Biochemist: The target is the small subunit of bacterial 3-isopropylmalate dehydratase: MILQGNAVKVGRNIDTDQIIPAQYLTLTDSKELGKHCLEGYEKDFPKLLDDETIIFAEENFGCGSSREHAPFAIKGAGVKAVVAKSFARIFFRNAINLGLTVIESPEAVNDVEKGDKIKINADKGKIYNKTKNKNYDFSPFPKIIKEILMADGVTGYFKERKS

The starting design is a 78-residue minibinder: KADELLKVLFELLVKKLEKVGLSEEDFKGAFDLALDVYMEYIENGADVDIDVSDYSINISPDEIEEILEEAIELIDNQ

Here is the predicted structure of the unmutated complex.
Amino acid sequence: MILQGNAVKVGRNIDTDQIIPAQYLTLTDSKELGKHCLEGYEKDFPKLLDDETIIFAEENFGCGSSREHAPFAIKGAGVKAVVAKSFARIFFRNAINLGLTVIESPEAVNDVEKGDKIKINADKGKIYNKTKNKNYDFSPFPKIIKEILMADGVTGYFKERKS
Amino acid sequence: KADELLKVLFELLVKKLEKVGLSEEDFKGAFDLALDVYMEYIENGADVDIDVSDYSINISPDEIEEILEEAIELIDNQ
Repeated sequence: MILQGNAVKVGRNIDTDQIIPAQYLTLTDSKELGKHCLEGYEKDFPKLLDDETIIFAEENFGCGSSREHAPFAIKGAGVKAVVAKSFARIFFRNAINLGLTVIESPEAVNDVEKGDKIKINADKGKIYNKTKNKNYDFSPFPKIIKEILMADGVTGYFKERKS
Repeated sequence: KADELLKVLFELLVKKLEKVGLSEEDFKGAFDLALDVYMEYIENGADVDIDVSDYSINISPDEIEEILEEAIELIDNQ
């Protein structure tokens, strides 16, 4: 499982209202929600997000309300992964359930700068910073978590099990 | 050991649910529980303190607790 993108950075304690403001919770389409991803953090932040983006965050990303709209909006923005120092537990679970790759790597968060070109090898537990010619470690996912992420979430994994 | 606990617990839960009719909702509930136990085990080790009644799974909380205890015992004996 190889992921690539350009780094964008956010701070600590990014809560679900910052990820997706409450006024958009009536939207049901992932891509429509994605147009407003991180709008509560910074008004124009959604313009920084696309399918070549990896978000780097400090501690406790996804705190507050545990609405699935938050990881759903991040996926809808096209974001490849979120790398953080830590995640709120229920956000981490909801992200895996929806097939959003979430990685805990304090080392990477401390060193990666906005705009750095990033490659992630999830099988090896390595994050490569191609801009700085450095790499960082993270704990590889258990096999079942990788399988769920590759199936685009738990619903996809359940359907594949029947095959 | 935490990786194996996730696998064993999830497999035991799914096996039990298959006997009573496994739905997608039950499958998700079983994975939610197994994933929360996995994260708790990483933080606190074998002393996993989770209220199994908080999970919507189509087997009784007593049966879920029994399965959880069995899974922890299996990985601790390896």

How does it sit?

Structural biologist: The binder's first helix lies against target Pro142, Ile144 and Ile145. Its second runs from target Phe158 past Ile96 to Arg93 and Arg89. Structures and outcomes here all come from computation, not measurement. Each candidate is compared with the template, the best design so far. Substitutions are always in the binder, and the partners I name for them belong to the target.

Biochemist: What about glycine in place of Val14, with aspartate in place of Glu24?

Structural biologist: Val14 grazes Arg161, while Glu24 hydrogen-bonds to Thr155 and rests on Phe158. The pair is predicted to weaken binding greatly, and no reliable pose emerges. Glycine may destabilize the first helix, and aspartate may fall short of Thr155.

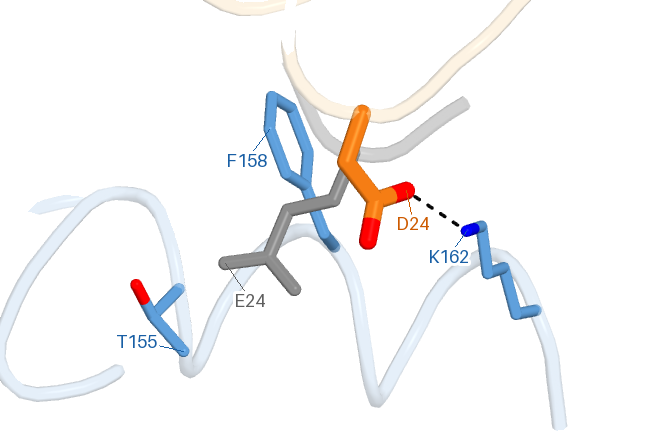
Aspartate in place of Glu24 near Thr155, Phe158 and Lys162, with the old side chain gray, the new one orange and target residues blue. Each close-up shows one of several predicted models, with close polar atoms joined by dashes; only those that persist from model to model count as bonds in the text.

Biochemist: Arginine in place of Leu6, and alanine in place of Glu43?

Structural biologist: Leu6 nestles against Pro142, Ile144 and Ile145; Glu43 forms a salt bridge with Arg89. Predicted binding weakens sharply, leaving the placement uncertain. A charge probably suits that greasy patch poorly, and alanine cannot form the bridge.

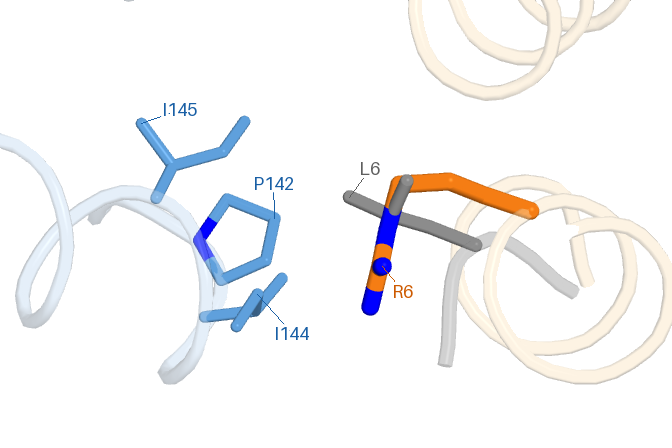
Arginine in place of Leu6, by target Pro142, Ile144 and Ile145.

Biochemist: Serine in place of Asp32, and leucine in place of Glu40?

Structural biologist: Asp32 touches Arg93 and hydrogen-bonds to Asn97; Glu40 pairs with Arg89. This candidate is predicted to strengthen binding and becomes the template. Ser32 keeps both contacts, and Leu40 lies against Arg89. Neither acid seems essential, though the gain cannot be assigned to either change.

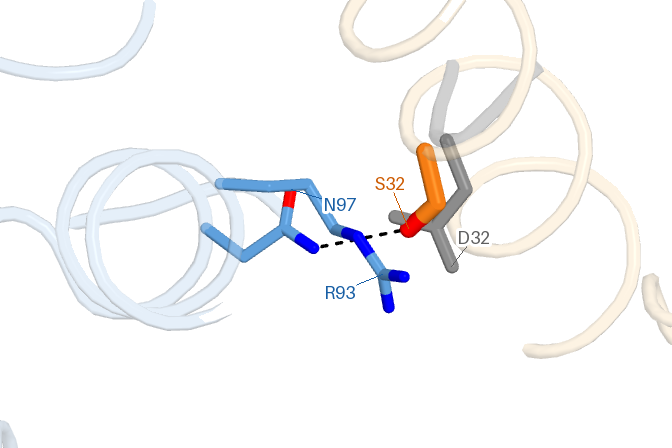
Serine in place of Asp32, by target Arg93 and Asn97.

Biochemist: Tyrosine in place of both Leu6 and Phe27?

Structural biologist: Leu6 covers the Pro142 patch, and Phe27 sits among Val154, Tyr157, Phe158 and Arg161. The prediction is much weaker binding, without a dependable pose. The ring may crowd position 6, or the hydroxyl may be unwelcome at 27.

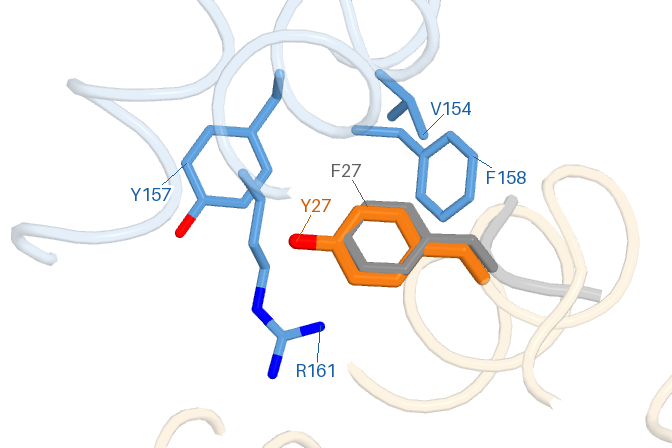
Tyrosine in place of Phe27, among target Val154, Tyr157, Phe158 and Arg161.

Biochemist: Tyrosine in place of Asp3, and alanine in place of Glu24?

Structural biologist: Asp3 touches Pro142, and Glu24 meets Thr155 and Phe158. Together the changes are predicted to weaken binding greatly. Tyr3 adds a hydrogen bond to the Pro140 backbone, but Ala24 retains only Phe158. Losing Thr155 may be the greater cost.

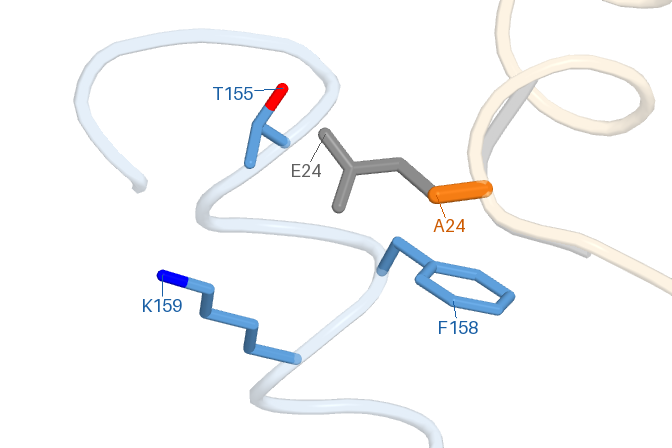
Alanine in place of Glu24, near target Thr155, Phe158 and Lys159.

Biochemist: Tyrosine in place of Phe27, with isoleucine in place of Ser32?

Structural biologist: Phe27 occupies the site beside Tyr157, and Ser32 hydrogen-bonds to Asn97. Binding is predicted to weaken substantially. Tyr27 keeps the same neighbors, but Ile32 cannot make that bond, and binder Lys28 loses target Glu68 and Asn97. Bulk at 32 may disrupt this polar cluster.

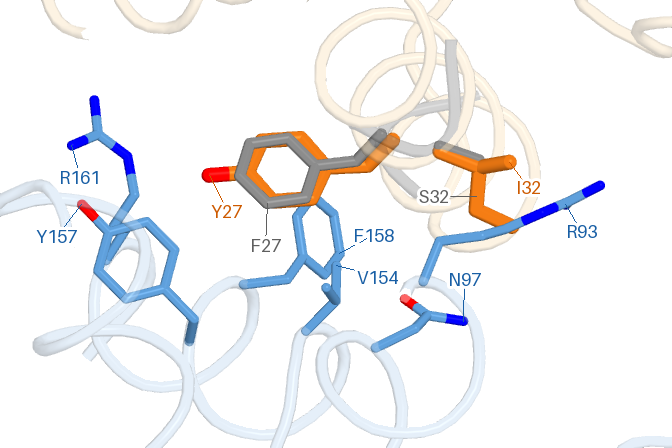
Tyrosine in place of Phe27 and isoleucine in place of Ser32, with target Arg93, Asn97, Tyr157 and Phe158.

Biochemist: Tryptophan in place of Ser32, and glutamine in place of Glu43?

Structural biologist: Ser32 meets Arg93 and Asn97, while Glu43 has no stable partner in this template. A large loss of binding is predicted. Trp32 touches only Arg93, Gln43 stays unengaged, and binder Lys28 loses the same partners. That again suggests position 32 should be small and polar.

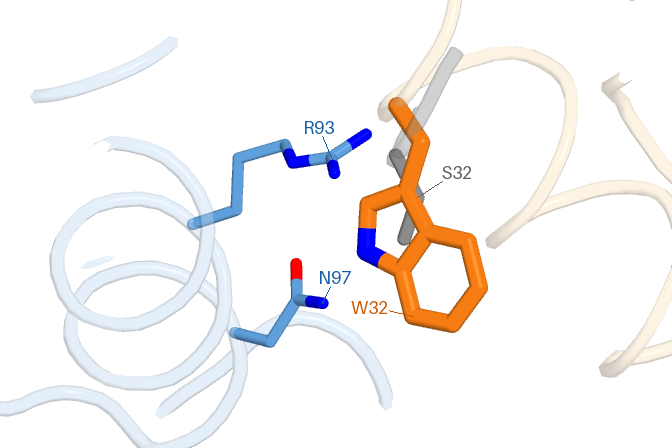
Tryptophan in place of Ser32, by target Arg93 and Asn97.

Biochemist: Glutamine in place of Leu6, lysine of Ser23, aspartate of Glu24 and leucine of Phe27?

Structural biologist: Leu6 contacts the Pro142 patch, Ser23 brushes Phe158, Glu24 bonds to Thr155, and Phe27 lies against Tyr157 and Phe158. These are predicted to weaken binding severely, with no trustworthy pose. Both nonpolar patches probably lose packing.

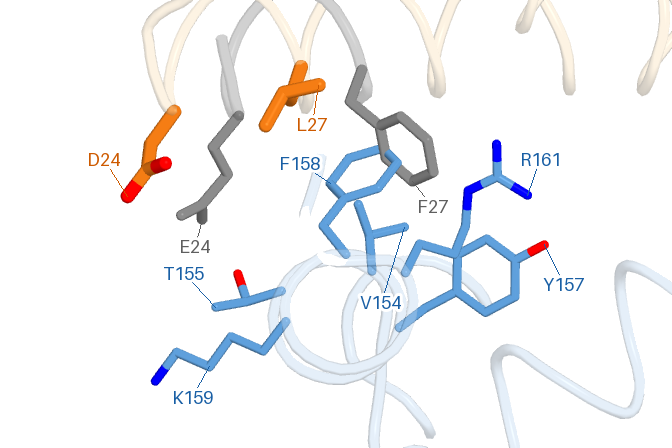
Leucine in place of Phe27 and aspartate in place of Glu24, near target Val154, Thr155, Tyr157 and Phe158.

Biochemist: Glutamine in place of Leu6, methionine of Leu22, glutamate of Asp36 and arginine of Tyr38?

Structural biologist: Leu6 and Tyr38 share Pro142, Leu22 touches Phe158, and Asp36 pairs with Arg93. Modelled binding is far weaker, and the pose is unresolved. Surrounding Pro142 with polar groups is one plausible cause.

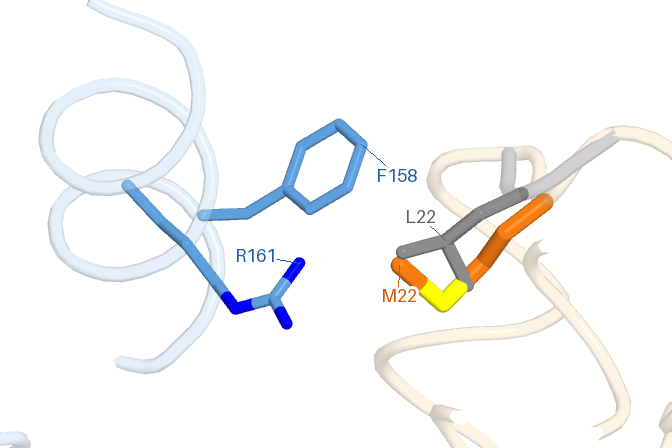
Methionine in place of Leu22, laid onto the earlier design's pose by target Phe158 and Arg161.

Biochemist: Methionine in place of Phe31, and aspartate in place of Leu40?

Structural biologist: Phe31 leans on Ile96 and Ile148, Leu40 on Arg89. Predicted binding is essentially unchanged, so the template stays. Met31 reaches Ile144, Ile148 and Val154, and Asp40 forms a salt bridge with Arg89. A flexible hydrophobic chain apparently can replace the ring, unless the two effects cancel.

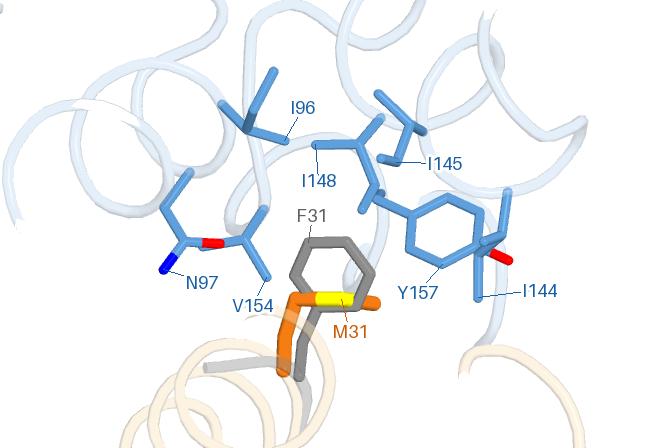
Methionine in place of Phe31, among target Ile96, Ile144, Ile148 and Val154.

Biochemist: Glycine in place of Val14, and phenylalanine in place of Leu35?

Structural biologist: Val14 skims Arg161; Leu35 fits against Arg93, Ile96 and Ile145. This is predicted to weaken binding greatly. Gly14 has no lasting contact, Phe35 trades Ile96 for Phe92, and binder Met39 loses Phe92. The ring may displace its neighbors, though glycine could also loosen its helix.

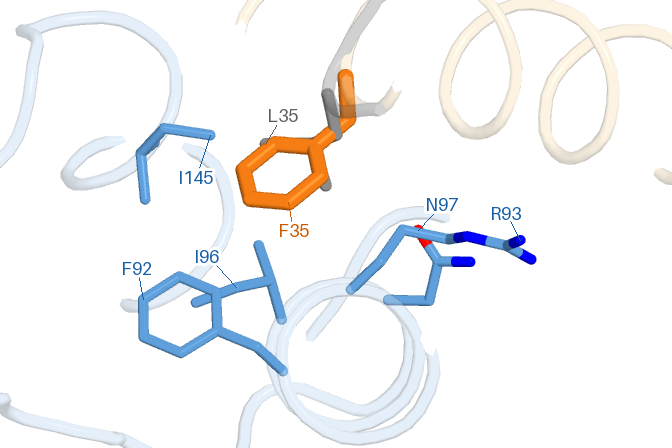
Phenylalanine in place of Leu35, near target Phe92, Arg93, Ile96 and Ile145.

Biochemist: Glutamine in place of Phe31, and aspartate in place of Met39?

Structural biologist: Phe31 meets Ile96 and Ile148, while Met39 spans Arg89 and Phe92. Much weaker binding is expected. Gln31 sits against Ile148 and Val154, and Asp39 pairs with Arg89 but leaves Phe92. The salt bridge probably cannot repay the lost packing and an amide in greasy surroundings.

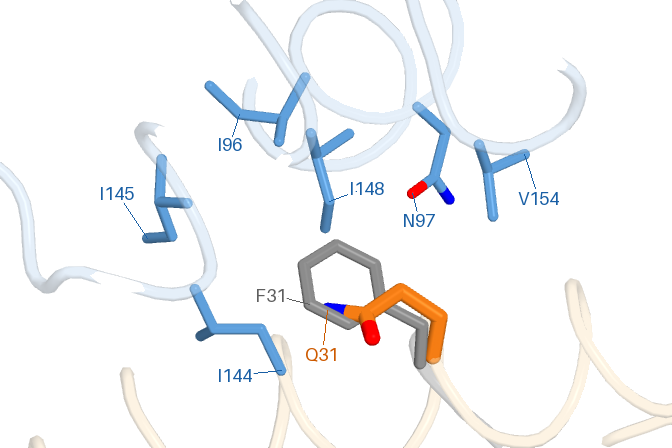
Glutamine in place of Phe31, among target Ile96, Ile148 and Val154.

Biochemist: Aspartate in place of Ser23, proline of Leu35, asparagine of Tyr38 and glutamine of Glu43?

Structural biologist: Ser23 grazes Phe158, Leu35 contacts Arg93, Ile96 and Ile145, Tyr38 touches Pro142, and Glu43 is unengaged. The set is predicted to weaken binding drastically, and no clear pose forms. Proline is a likely contributor, since it breaks backbone hydrogen bonding within a helix.

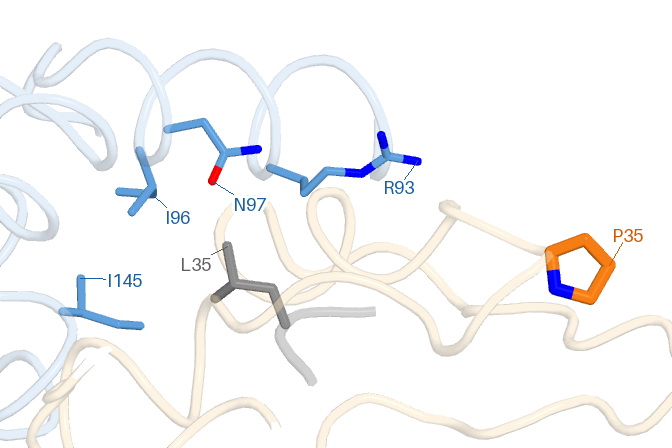
Proline in place of Leu35, laid onto the earlier design's pose by target Arg93, Ile96 and Ile145.

Biochemist: Isoleucine in place of Leu6, glutamate of Lys7, threonine of Ser23 and glutamine of Met39?

Structural biologist: Leu6 covers the Pro142 patch, Lys7 lacks a regular partner, Ser23 brushes Phe158, and Met39 spans Arg89 and Phe92. The combination is predicted to strengthen binding and becomes the template. Ile6 and Thr23 preserve the old contacts. Glu7 hydrogen-bonds to the backbone of Lys143 and Ile144, and Gln39 to that of Arg89 while still touching Phe92. Adding bonds without sacrificing packing may explain the gain, though no substitution is isolated.

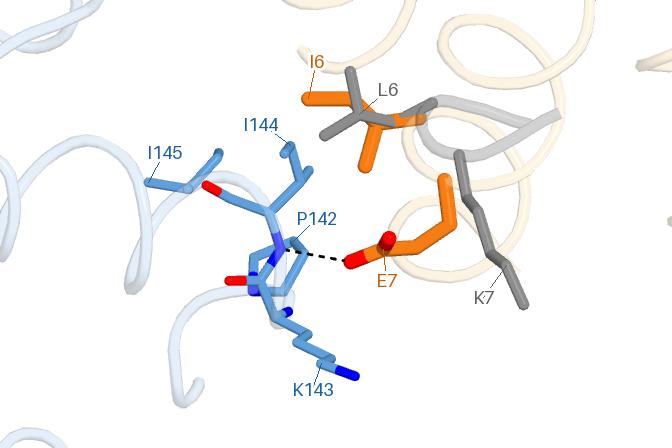
Isoleucine in place of Leu6 and glutamate in place of Lys7, along target Pro142, Lys143, Ile144 and Ile145.

Biochemist: Methionine in place of Glu7, and valine in place of Phe27?

Structural biologist: Glu7 makes those backbone bonds, and Phe27 reaches from Val154 to Arg161. Binding is predicted to weaken greatly. Met7 merely rests on Lys143 and Ile144, Val27 misses Arg161, and binder Gln39 loses its backbone bond. Lost bonds and an underfilled site could both matter.

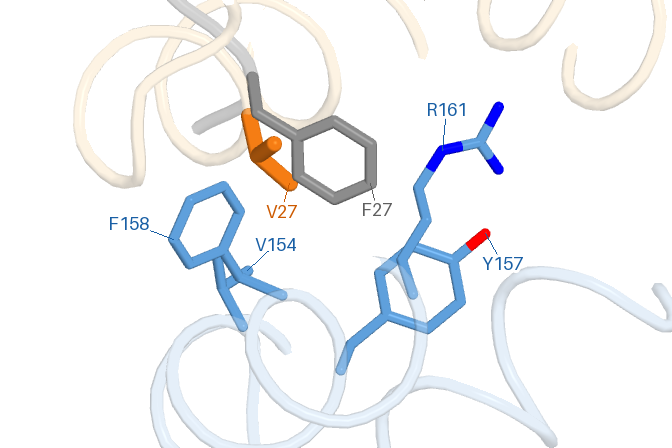
Valine in place of Phe27, near target Val154, Tyr157, Phe158 and Arg161.

Biochemist: Leucine in place of Phe10, and arginine in place of Leu22?

Structural biologist: Phe10 touches Ile144, and Leu22 touches Phe158. The predicted weakening is large. Leu10 keeps Ile144, but Arg22 finds no stable partner and binder Glu7 loses its backbone bonds. Leaving Phe158 less covered and shifting the first helix may both contribute.

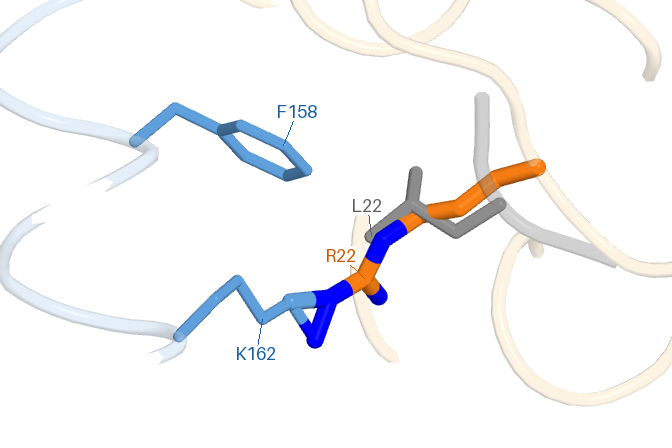
Arginine in place of Leu22 near target Phe158 and Lys162, with the old binder laid onto the new pose.

Biochemist: Asparagine in place of Asp3, aspartate of Leu22, leucine of Phe27 and isoleucine of Glu43?

Structural biologist: Asp3 touches Pro142, Leu22 and Phe27 share Phe158, and Glu43 pairs with Arg89 in this template. Predicted binding weakens steeply. Asn3 bonds to the Pro140 backbone and Asp22 pairs with Lys162, but Leu27 keeps only Phe158, Ile43 disengages, and binder Glu24 loses Thr155 and Phe158. The new polar contacts apparently cannot compensate.

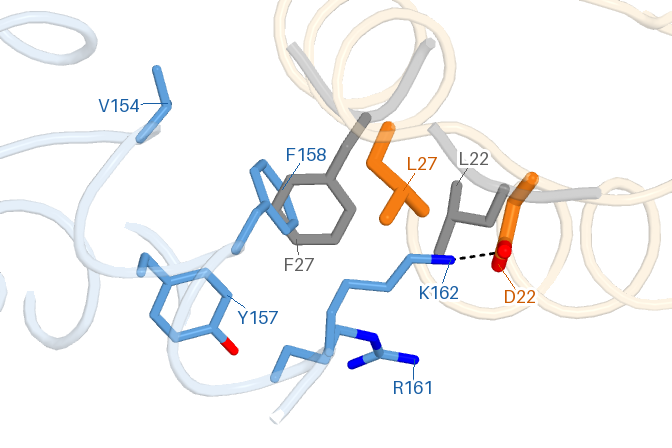
Leucine in place of Phe27 and aspartate in place of Leu22, near target Tyr157, Phe158, Arg161 and Lys162.

Biochemist: Tyrosine in place of Glu7, arginine of Glu24, serine of Asp36 and arginine of Tyr38?

Structural biologist: Glu7 bonds to the target backbone, Glu24 to Thr155, and Asp36 pairs with Arg93; Tyr38 covers Pro142 and Ile145. This candidate is predicted to weaken binding greatly. Both arginines keep the old packing, but all those polar links vanish, and binder Gln39 leaves Arg89 and Phe92. Their combined loss is the likely cause.

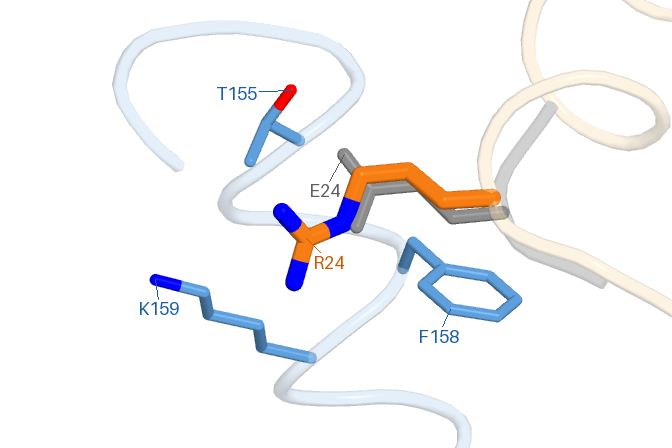
Arginine in place of Glu24, near target Thr155, Phe158 and Lys159.

Biochemist: Which design is best overall?

Structural biologist: The template carrying Ile6, Glu7, Thr23, Ser32, Gln39 and Leu40. It has a confidently modelled interface and is predicted to bind far more strongly than the start: KADELIEVLFELLVKKLEKVGLTEEDFKGAFSLALDVYQLYIENGADVDIDVSDYSINISPDEIEEILEEAIELIDNQ

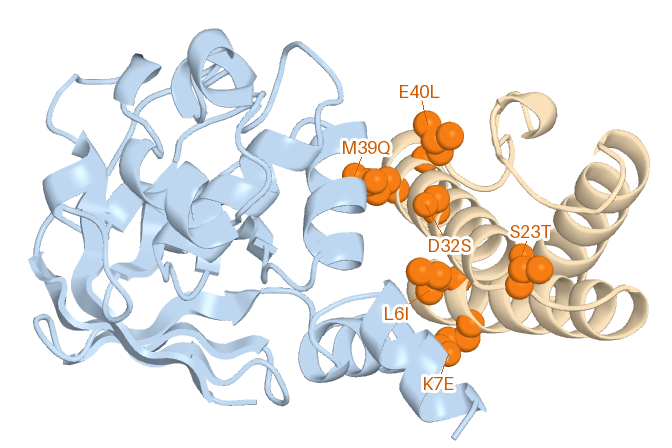
The final complex, with the target pale blue, the binder pale orange and side chains that differ from the start as orange spheres.

Biochemist: What does this target want from a binder?

Structural biologist: The predictions favor a hydrophobic core: isoleucine or leucine at binder position 6 against target Pro142, Ile144 and Ile145, phenylalanine at 27 and leucine at 22 against Phe158, phenylalanine or methionine at 31, and leucine at 35. Around it they favor Glu7 and Gln39 reaching the target backbone, Glu24 for Thr155, a small polar residue at 32 for Asn97, and Asp36 for Arg93. Position 40 seems tolerant.

With the caveat that substitutions always come in groups, they disfavor polar or aromatic residues at 6, bulk at 32, replacing Phe27, glycine or proline within the helices, and giving up core packing for a salt bridge.